Designing a minibinder against a Micromonospora DNA ligase

The target is DNA ligase (ATP) from Micromonospora.

Target sequence: MGKFRARATTEAIIGGVTGSIRNPDTLLLGRFDRRGRLRYTGRTHPLTTHQRGELTRLLSPSRPTERGVVTHPWREPLPAAWSGQFDRPEPLPYVQVEPTVVAEIEVGTGYEDHRWRHRVRYVRPRPDLSVYDVPLIFNEAEDPSPTTRASPD

Starting binder sequence: DLAREFARAAALGQPLLAERLLRQMIADAGSPEERARLERELERFRRFQRRIRREALRLADEMVEEGRLTPEQRDDVATMAEELRIAAERIDQ

Predicted structure:
């Protein structure tokens, strides 16, 4: 067996893009918390040209409606504190998309305060999955500290 | 558009509004196929809300074990979760 253990993939909900919907640069990802609110969890590396082409037909801008009082759950621009990237002291401009598309992503080991510490790799869209089947997040205040965890198993 | 408002209400954690919007979409459905699809979506959304409530209670139980909540406070969480479930069932008049 010469194969090294592959990195695990998982799912997240696409809530926004940097760049534009027609030419997205990166994806802004979310998961539902235990109160049912869609929370920002991380950002992808830049997309390839092929990946951009796949996504443009699936994403829809989340624009205010003439009478809509229900808006996208995230702030625009994205607060700098949410990115977890201290080399970006400014809020991040992005385009909000309807949070209806699930992305398969490949993640590293860094996960803190319900967010991935590092950019994640977008793999492909998952139109076969509901956003409501994506793993939930934990509330930051309720996550165990690293010194109390490694999962007992 | 009702579908967009539903997706946003769900994403904002407003399950009663989201369910009301989805029931309106079901009432407005233009074909039996669309109605059936929307009814399956409503069932899926309700299953999701049950998962949310279950996870909230699991967390409350963990906090009791850690000494961060009293058992009485945990029972308050359970009461609130049940009240939300009942309110969601009464949306359809």
């Amino acid at each position: 067996m010469g194969k090294f253990r592959a990195r695990a993939t998982t799912e997240a909900i696409i809530g926004g893009v940097t760049g534009s919907i027609r030419n997205p640069d990166t994806l802004l990802l979310g998961r539902f918390d235990r109160r049912g609110r869609l929370r920002y969890t991380g950002r992808t590396h830049p997309l390839t040209t092929h990946q951009r082409g796949e996504l443009t037909r699936l994403l829809s801008p989340s624009r205010p409606t003439e009478r809509g009082v229900v808006t996208h759950p995230w702030r625009e621009p994205l607060p700098a504190a949410w990115s977890g990237q201290f080399d970006r002291p400014e809020p991040l401009p992005y385009v909000q998309v309807e949070p209806t598309v699930v992305a398969e992503i490949e993640v590293g080991t860094g996960y803190e305060d319900h967010r991935w510490r590092h950019r994640v790799r977008y793999v492909r869209p998952r139109p076969d999955l509901s956003v409501y089947d994506v793993p939930l997040i934990f509330n930051e205040a309720e996550d165990p500290s690293p010194t109390t965890r490694a999962s007992p198993d | 558009d009702l579908a967009r408002e539903f997706a946003r209400a769900a994403a904002l954690g407003q399950p009663l509004l989201a369910e009301r919007l989805l029931r309106q979409m079901i009432a407005d459905a233009g074909s039996p196929e669309e109605r059936a699809r929307l009814e399956r979506e409503l069932e899926r959304f309700r299953r999701f809300q049950r998962r949310i409530r279950r996870e909230a209670l699991r967390l409350a139980d963990e906090m009791v074990e850690e000494g961060r909540l009293t058992p009485e406070q945990r029972d308050d969480v359970a009461t609130m979760a049940e009240e939300l479930r009942i309110a969601a069932e009464r949306i359809d008049q």

Every structure and binding change here is a computational prediction, not an observation.

Step 1. If L59E goes into the binder, is the complex predicted to be more or less stable? Result: About equally stable. Leu59, on binder helix 3, rests against target Arg34. Glutamate keeps that contact and adds a salt bridge, while binder Arg51 and Glu55 gain hydrogen bonds to target Asn139 and Arg34. These additions bring no clear benefit, so the starting design remains the template.

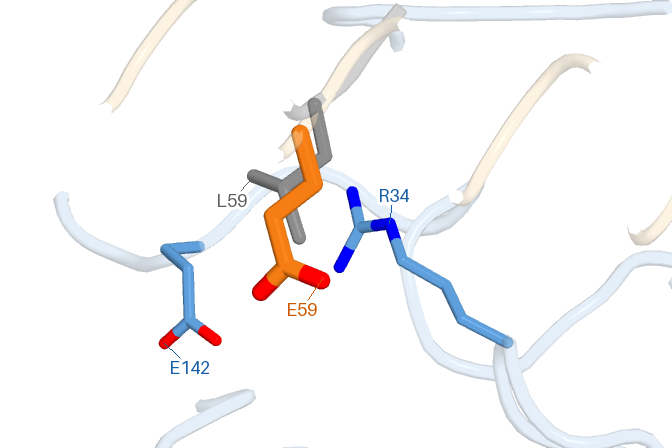
L59E near target Arg34 and Glu142, with the old side chain gray, the new one orange and target residues blue. The close-ups each come from a single predicted structure, whose polar contacts are dashed; the text follows the consensus of the predictions, so the two can differ.

Step 2. Does G13Q make the modelled association less stable? Result: Yes, far less stable. Gly13, in the loop after binder helix 1, forms a backbone hydrogen bond with target Gly36. With glutamine, no reliable binding arrangement emerges. So close an approach probably needs glycine's flexibility and lack of a side chain.

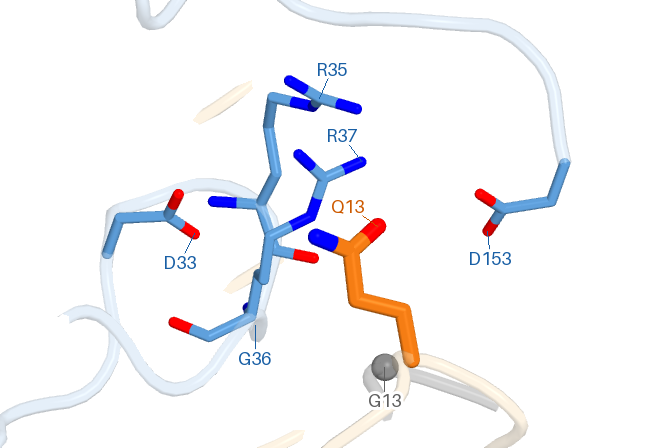
G13Q with target Asp33, Arg35, Gly36 and Arg37.

Step 3. Is A7R+R44E+L59R predicted to be affinity-enhancing, affinity-reducing or neutral? Result: Strongly affinity-reducing. On binder helix 1, Arg7 forms a salt bridge with target Glu98 that alanine could not, and on helix 3, Glu44 hydrogen-bonds to target Ser130. But Arg59 puts a positive charge beside target Arg34. The binder shifts, its Phe6 leaving target Tyr132 and its Arg8 leaving target Ser62. Repulsion may contribute, though no replacement is tested alone.

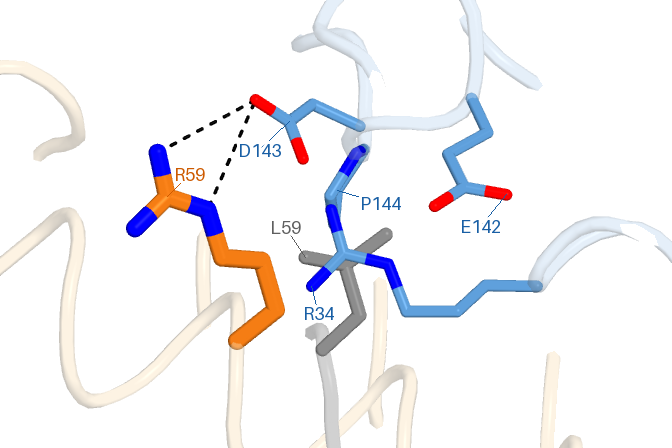
L59R with target Arg34, Glu142, Asp143 and Pro144.

Step 4. Does A11F leave the predicted affinity intact? Result: No, it drops sharply. Ala11, on binder helix 1, nestles against target Leu38 and Pro73 and makes a backbone hydrogen bond with Leu38. The variant has no dependable placement on the target, suggesting that a ring is hard to accommodate where the backbones meet.

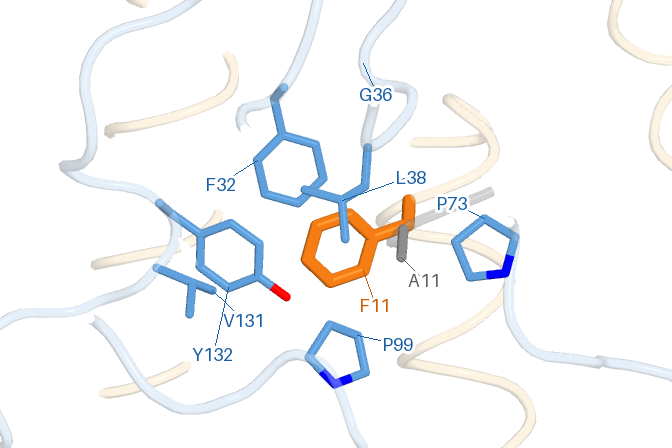
A11F, laid onto the template's pose, with target Phe32, Leu38, Pro73 and Pro99.

Step 5. Is L17E+E41K+R68Y worth pursuing for binding? Result: No, it is predicted to bind far worse. Binder Leu17 (helix 2), Glu41 (helix 3) and Arg68 (a loop) only graze target Val70, Tyr132 and Glu142, respectively, and their replacements make no lasting contact. Such small changes at the interface do not explain the loss.

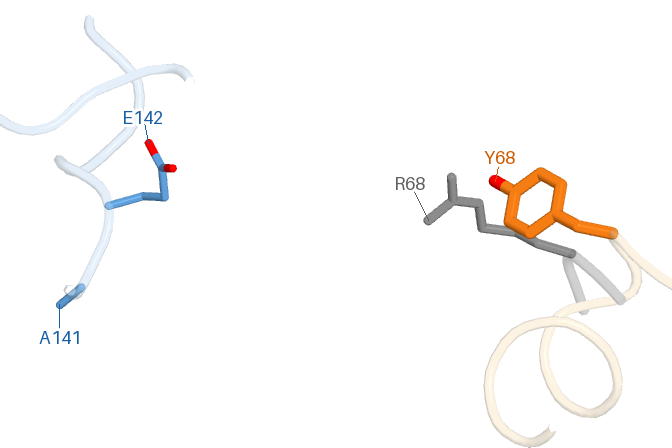
R68Y with target Ala141 and Glu142.

Step 6. Is A10V+R44K+R51E predicted to harm or help the complex? Result: It is harmful. Binder position 10 moves from target Tyr132 to Phe32, position 44 moves from target Ser130 to Tyr132, and binder Phe6 loses its hold on Tyr132. Glu51 still touches target Leu136 but lacks arginine's hydrogen bond to the backbone of target Val134. Either the repacking or the missing bond could be responsible.

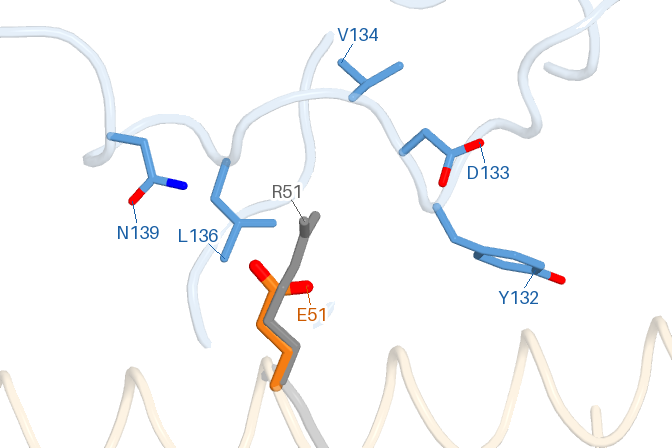
R51E with target Tyr132, Val134, Leu136 and Asn139.

Step 7. With R44H+F48H+A81L, would the modelled complex be more or less stable? Result: More stable, and this variant becomes the template. On binder helix 3, His44 keeps arginine's contact with target Ser130 and adds packing and a hydrogen bond with target Asp133. His48 lies against target Phe32 and Tyr132, as phenylalanine did, and binder Glu41 gains a hydrogen bond to target Ser130. Position 81, on helix 4, makes no steady contact before or after. Histidine's compact, polar ring may suit this partly aromatic, partly polar surface, but the credit belongs to the three replacements together.

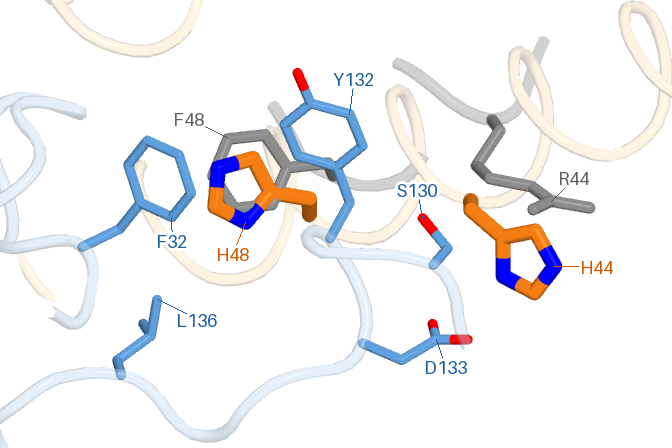
F48H and R44H with target Phe32, Ser130, Tyr132 and Asp133.

Step 8. Does R4V+R8I+E41D destabilize the predicted association? Result: Yes, severely. In the template, binder Arg4 and Arg8 on helix 1 both form salt bridges with target Glu98, and Arg8 hydrogen-bonds to the backbone of target Arg63. Valine and isoleucine can do neither, and the shorter Asp41 may not reach target Ser130. No convincing complex is predicted, so these explanations remain inferences.

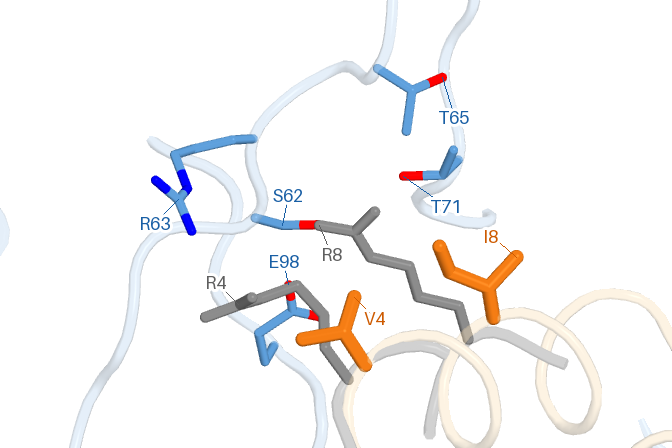
R8I and R4V, laid onto the template's pose, with target Arg63, Thr71 and Glu98.

Step 9. On the current template, is L59E predicted to enhance affinity, reduce it or be neutral? Result: Affinity-enhancing, and the template now carries Glu59 too. Glutamate again keeps leucine's packing on target Arg34 and adds a salt bridge. Binder Arg4 also no longer sits close to the like charge of target Arg63. Charge pairing plausibly helps, but the same bridge brought no clear gain in step 1, so its value seems to depend on the rest of the binder.

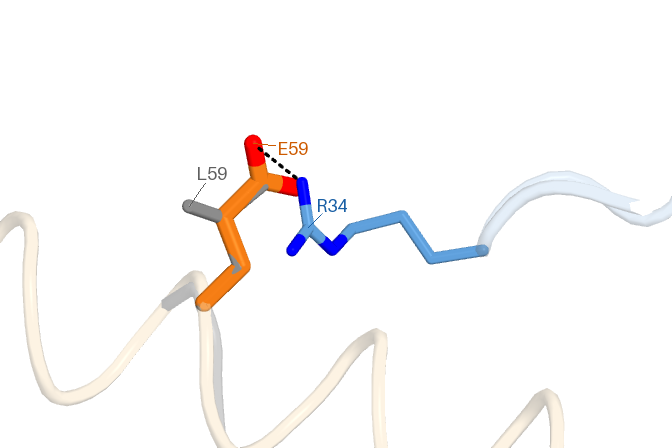
L59E with target Arg34.

Step 10. Is the computed affinity intact after E5H+A11F+E59G? Result: No, it falls steeply. Binder position 5 only brushes target Thr65 either way. This time Phe11 does find a place, among target Phe32, Leu38, Pro99 and Val131, and keeps the backbone bond. Gly59 gives up the salt bridge to target Arg34, which binder Glu62 picks up, and binder Glu55 loses target Phe138. Step 4 makes Phe11 a suspect despite its extra packing, and glycine may also loosen helix 3.

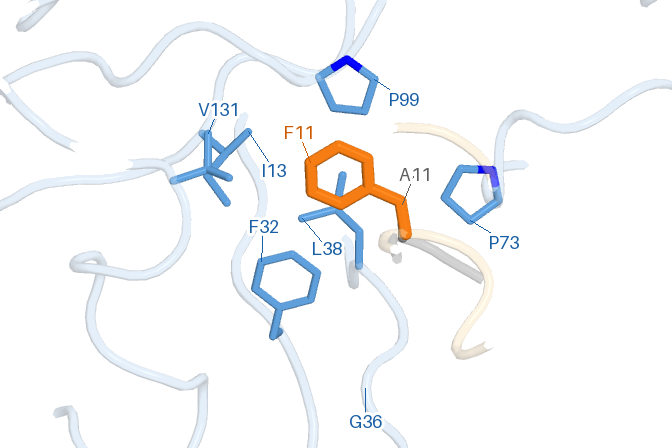
A11F with target Phe32, Leu38, Pro99 and Val131.

Step 11. Is A11S+E41Y+E59Q a variant to pursue for binding? Result: No, its predicted binding is much weaker, with no well-defined complex. Serine brings a polar hydroxyl to where binder Ala11 meets nonpolar target Leu38 and Pro73. Tyrosine replaces the carboxylate that bonds to target Ser130, and neutral glutamine cannot form a salt bridge with target Arg34. Any of these could matter.

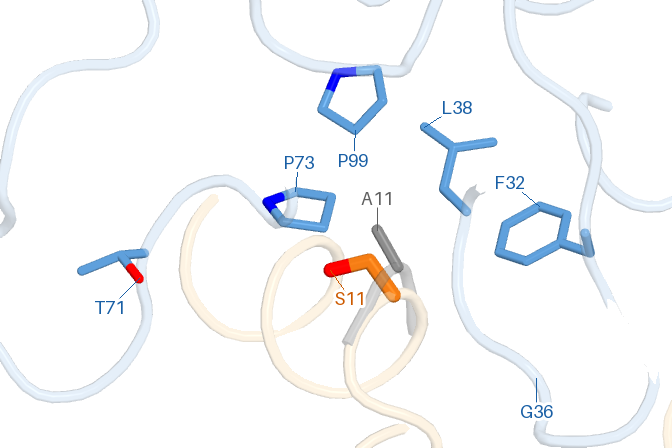
A11S, laid onto the template's pose, with target Leu38, Pro73 and Pro99.

Step 12. Is L12D+L17N+E41A harmful or helpful to the modelled complex? Result: Very harmful, leaving the binder without a reliable position. Leu12, on binder helix 1, covers target Val70 and Pro73, a nonpolar patch poorly suited to aspartate. Binder Leu17 has little contact to lose, while Ala41 cannot hydrogen-bond to target Ser130. Asp12 is a plausible cause, though it is not isolated.

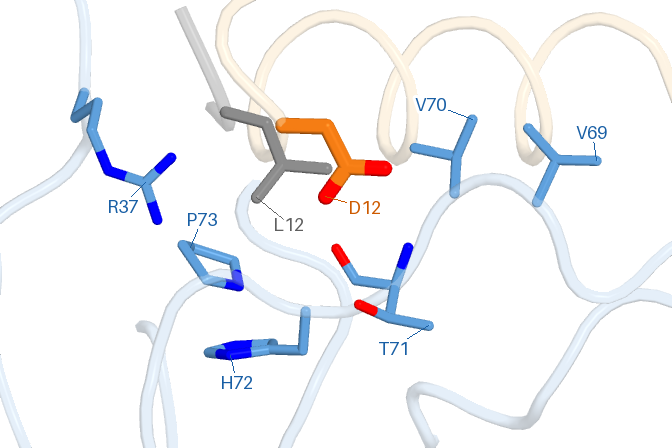
L12D, laid onto the template's pose, with target Arg37, Val70 and Pro73.

Step 13. If the binder takes A11R, is the complex expected to be more or less stable? Result: Far less stable, and no trustworthy arrangement is found. A long, charged side chain probably cannot fit where binder Ala11 tucks against target Leu38 and Pro73.

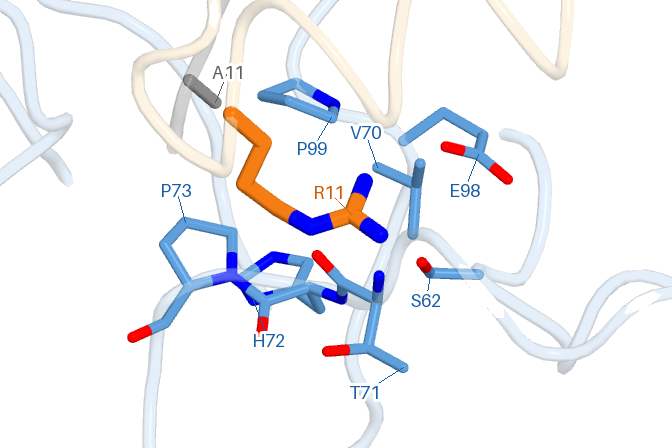
A11R, laid onto the template's pose, with target Val70, Pro73, Glu98 and Pro99.

Step 14. Does R4D make the computed association less stable? Result: No, stability is about the same, and the template is kept. Binder Arg4's salt bridge with target Glu98 gives way to a contact between like charges, apparently at little cost. That bridge seems dispensable, which points to Arg8 or Glu41 as the more important loss in step 8.

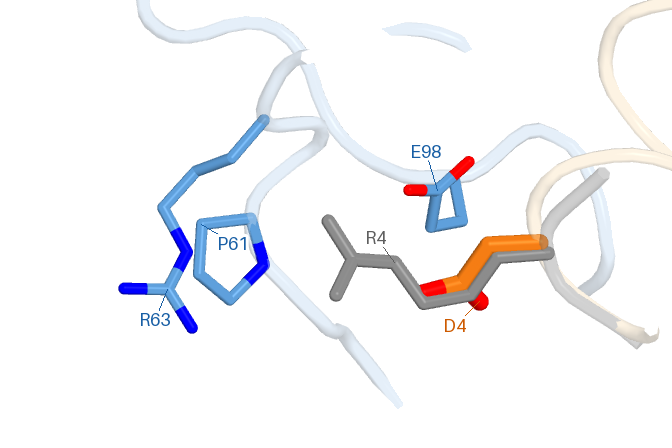
R4D with target Pro61, Arg63 and Glu98.

Step 15. Is R4H+A11I+E41A predicted to be affinity-enhancing, affinity-reducing or neutral? Result: Strongly affinity-reducing, with no dependable complex. Binder position 4, beside target Glu98, has already tolerated a charge reversal. Suspicion therefore falls on branched Ile11 crowding target Leu38 and Pro73, or on Ala41 forfeiting the bond to target Ser130.

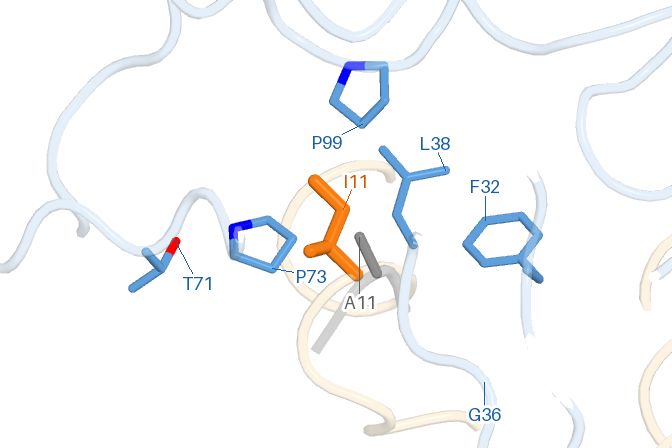
A11I, laid onto the template's pose, with target Phe32, Leu38, Pro73 and Pro99.

The best design is the template from step 9, carrying R44H+F48H+L59E+A81L. It is predicted to bind far better than the starting design, with a confidently modelled interface.

Final binder sequence: DLAREFARAAALGQPLLAERLLRQMIADAGSPEERARLERELEHFRRHQRRIRREALREADEMVEEGRLTPEQRDDVATMLEELRIAAERIDQ

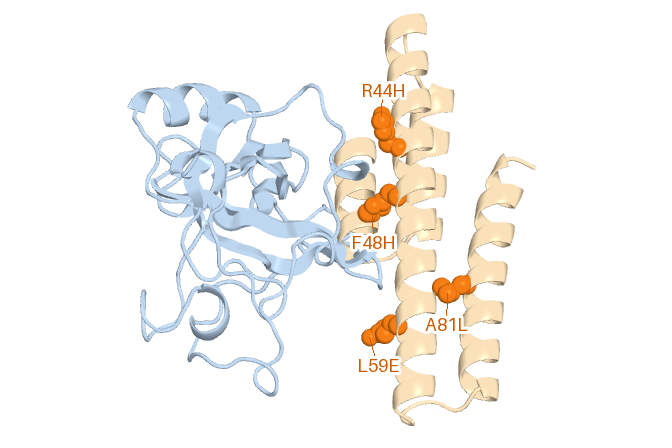
The final complex, with the target pale blue, the binder pale orange and the side chains that differ from the start as orange spheres.

What does this target want from a binder? Around the end of binder helix 1, the predictions favor a close fit: small, nonpolar Ala11 against target Leu38 and Pro73, and Gly13 against target Gly36. They also support keeping hydrophobic Leu12 on target Val70 and Pro73, and Arg8 at target Glu98, although these two were changed only in combinations. Binder position 4 appears more forgiving.

Along binder helix 3, the favored design pairs His44 and Arg47 with target Asp133, His48 with target Phe32 and Tyr132, and Glu41 with target Ser130. Binder Phe6, Ala10 and Phe45 also pack around target Tyr132, and Arg51 bonds to its backbone. Further along, binder Ile52 rests on target Arg34 to Gly36 and Leu136, and acidic Glu59 meets target Arg34.

The predictions argue most clearly against enlarging binder positions 11 and 13. Less directly, they discourage polar side chains at 11 and 12, a positive charge at 59 and replacing Glu41.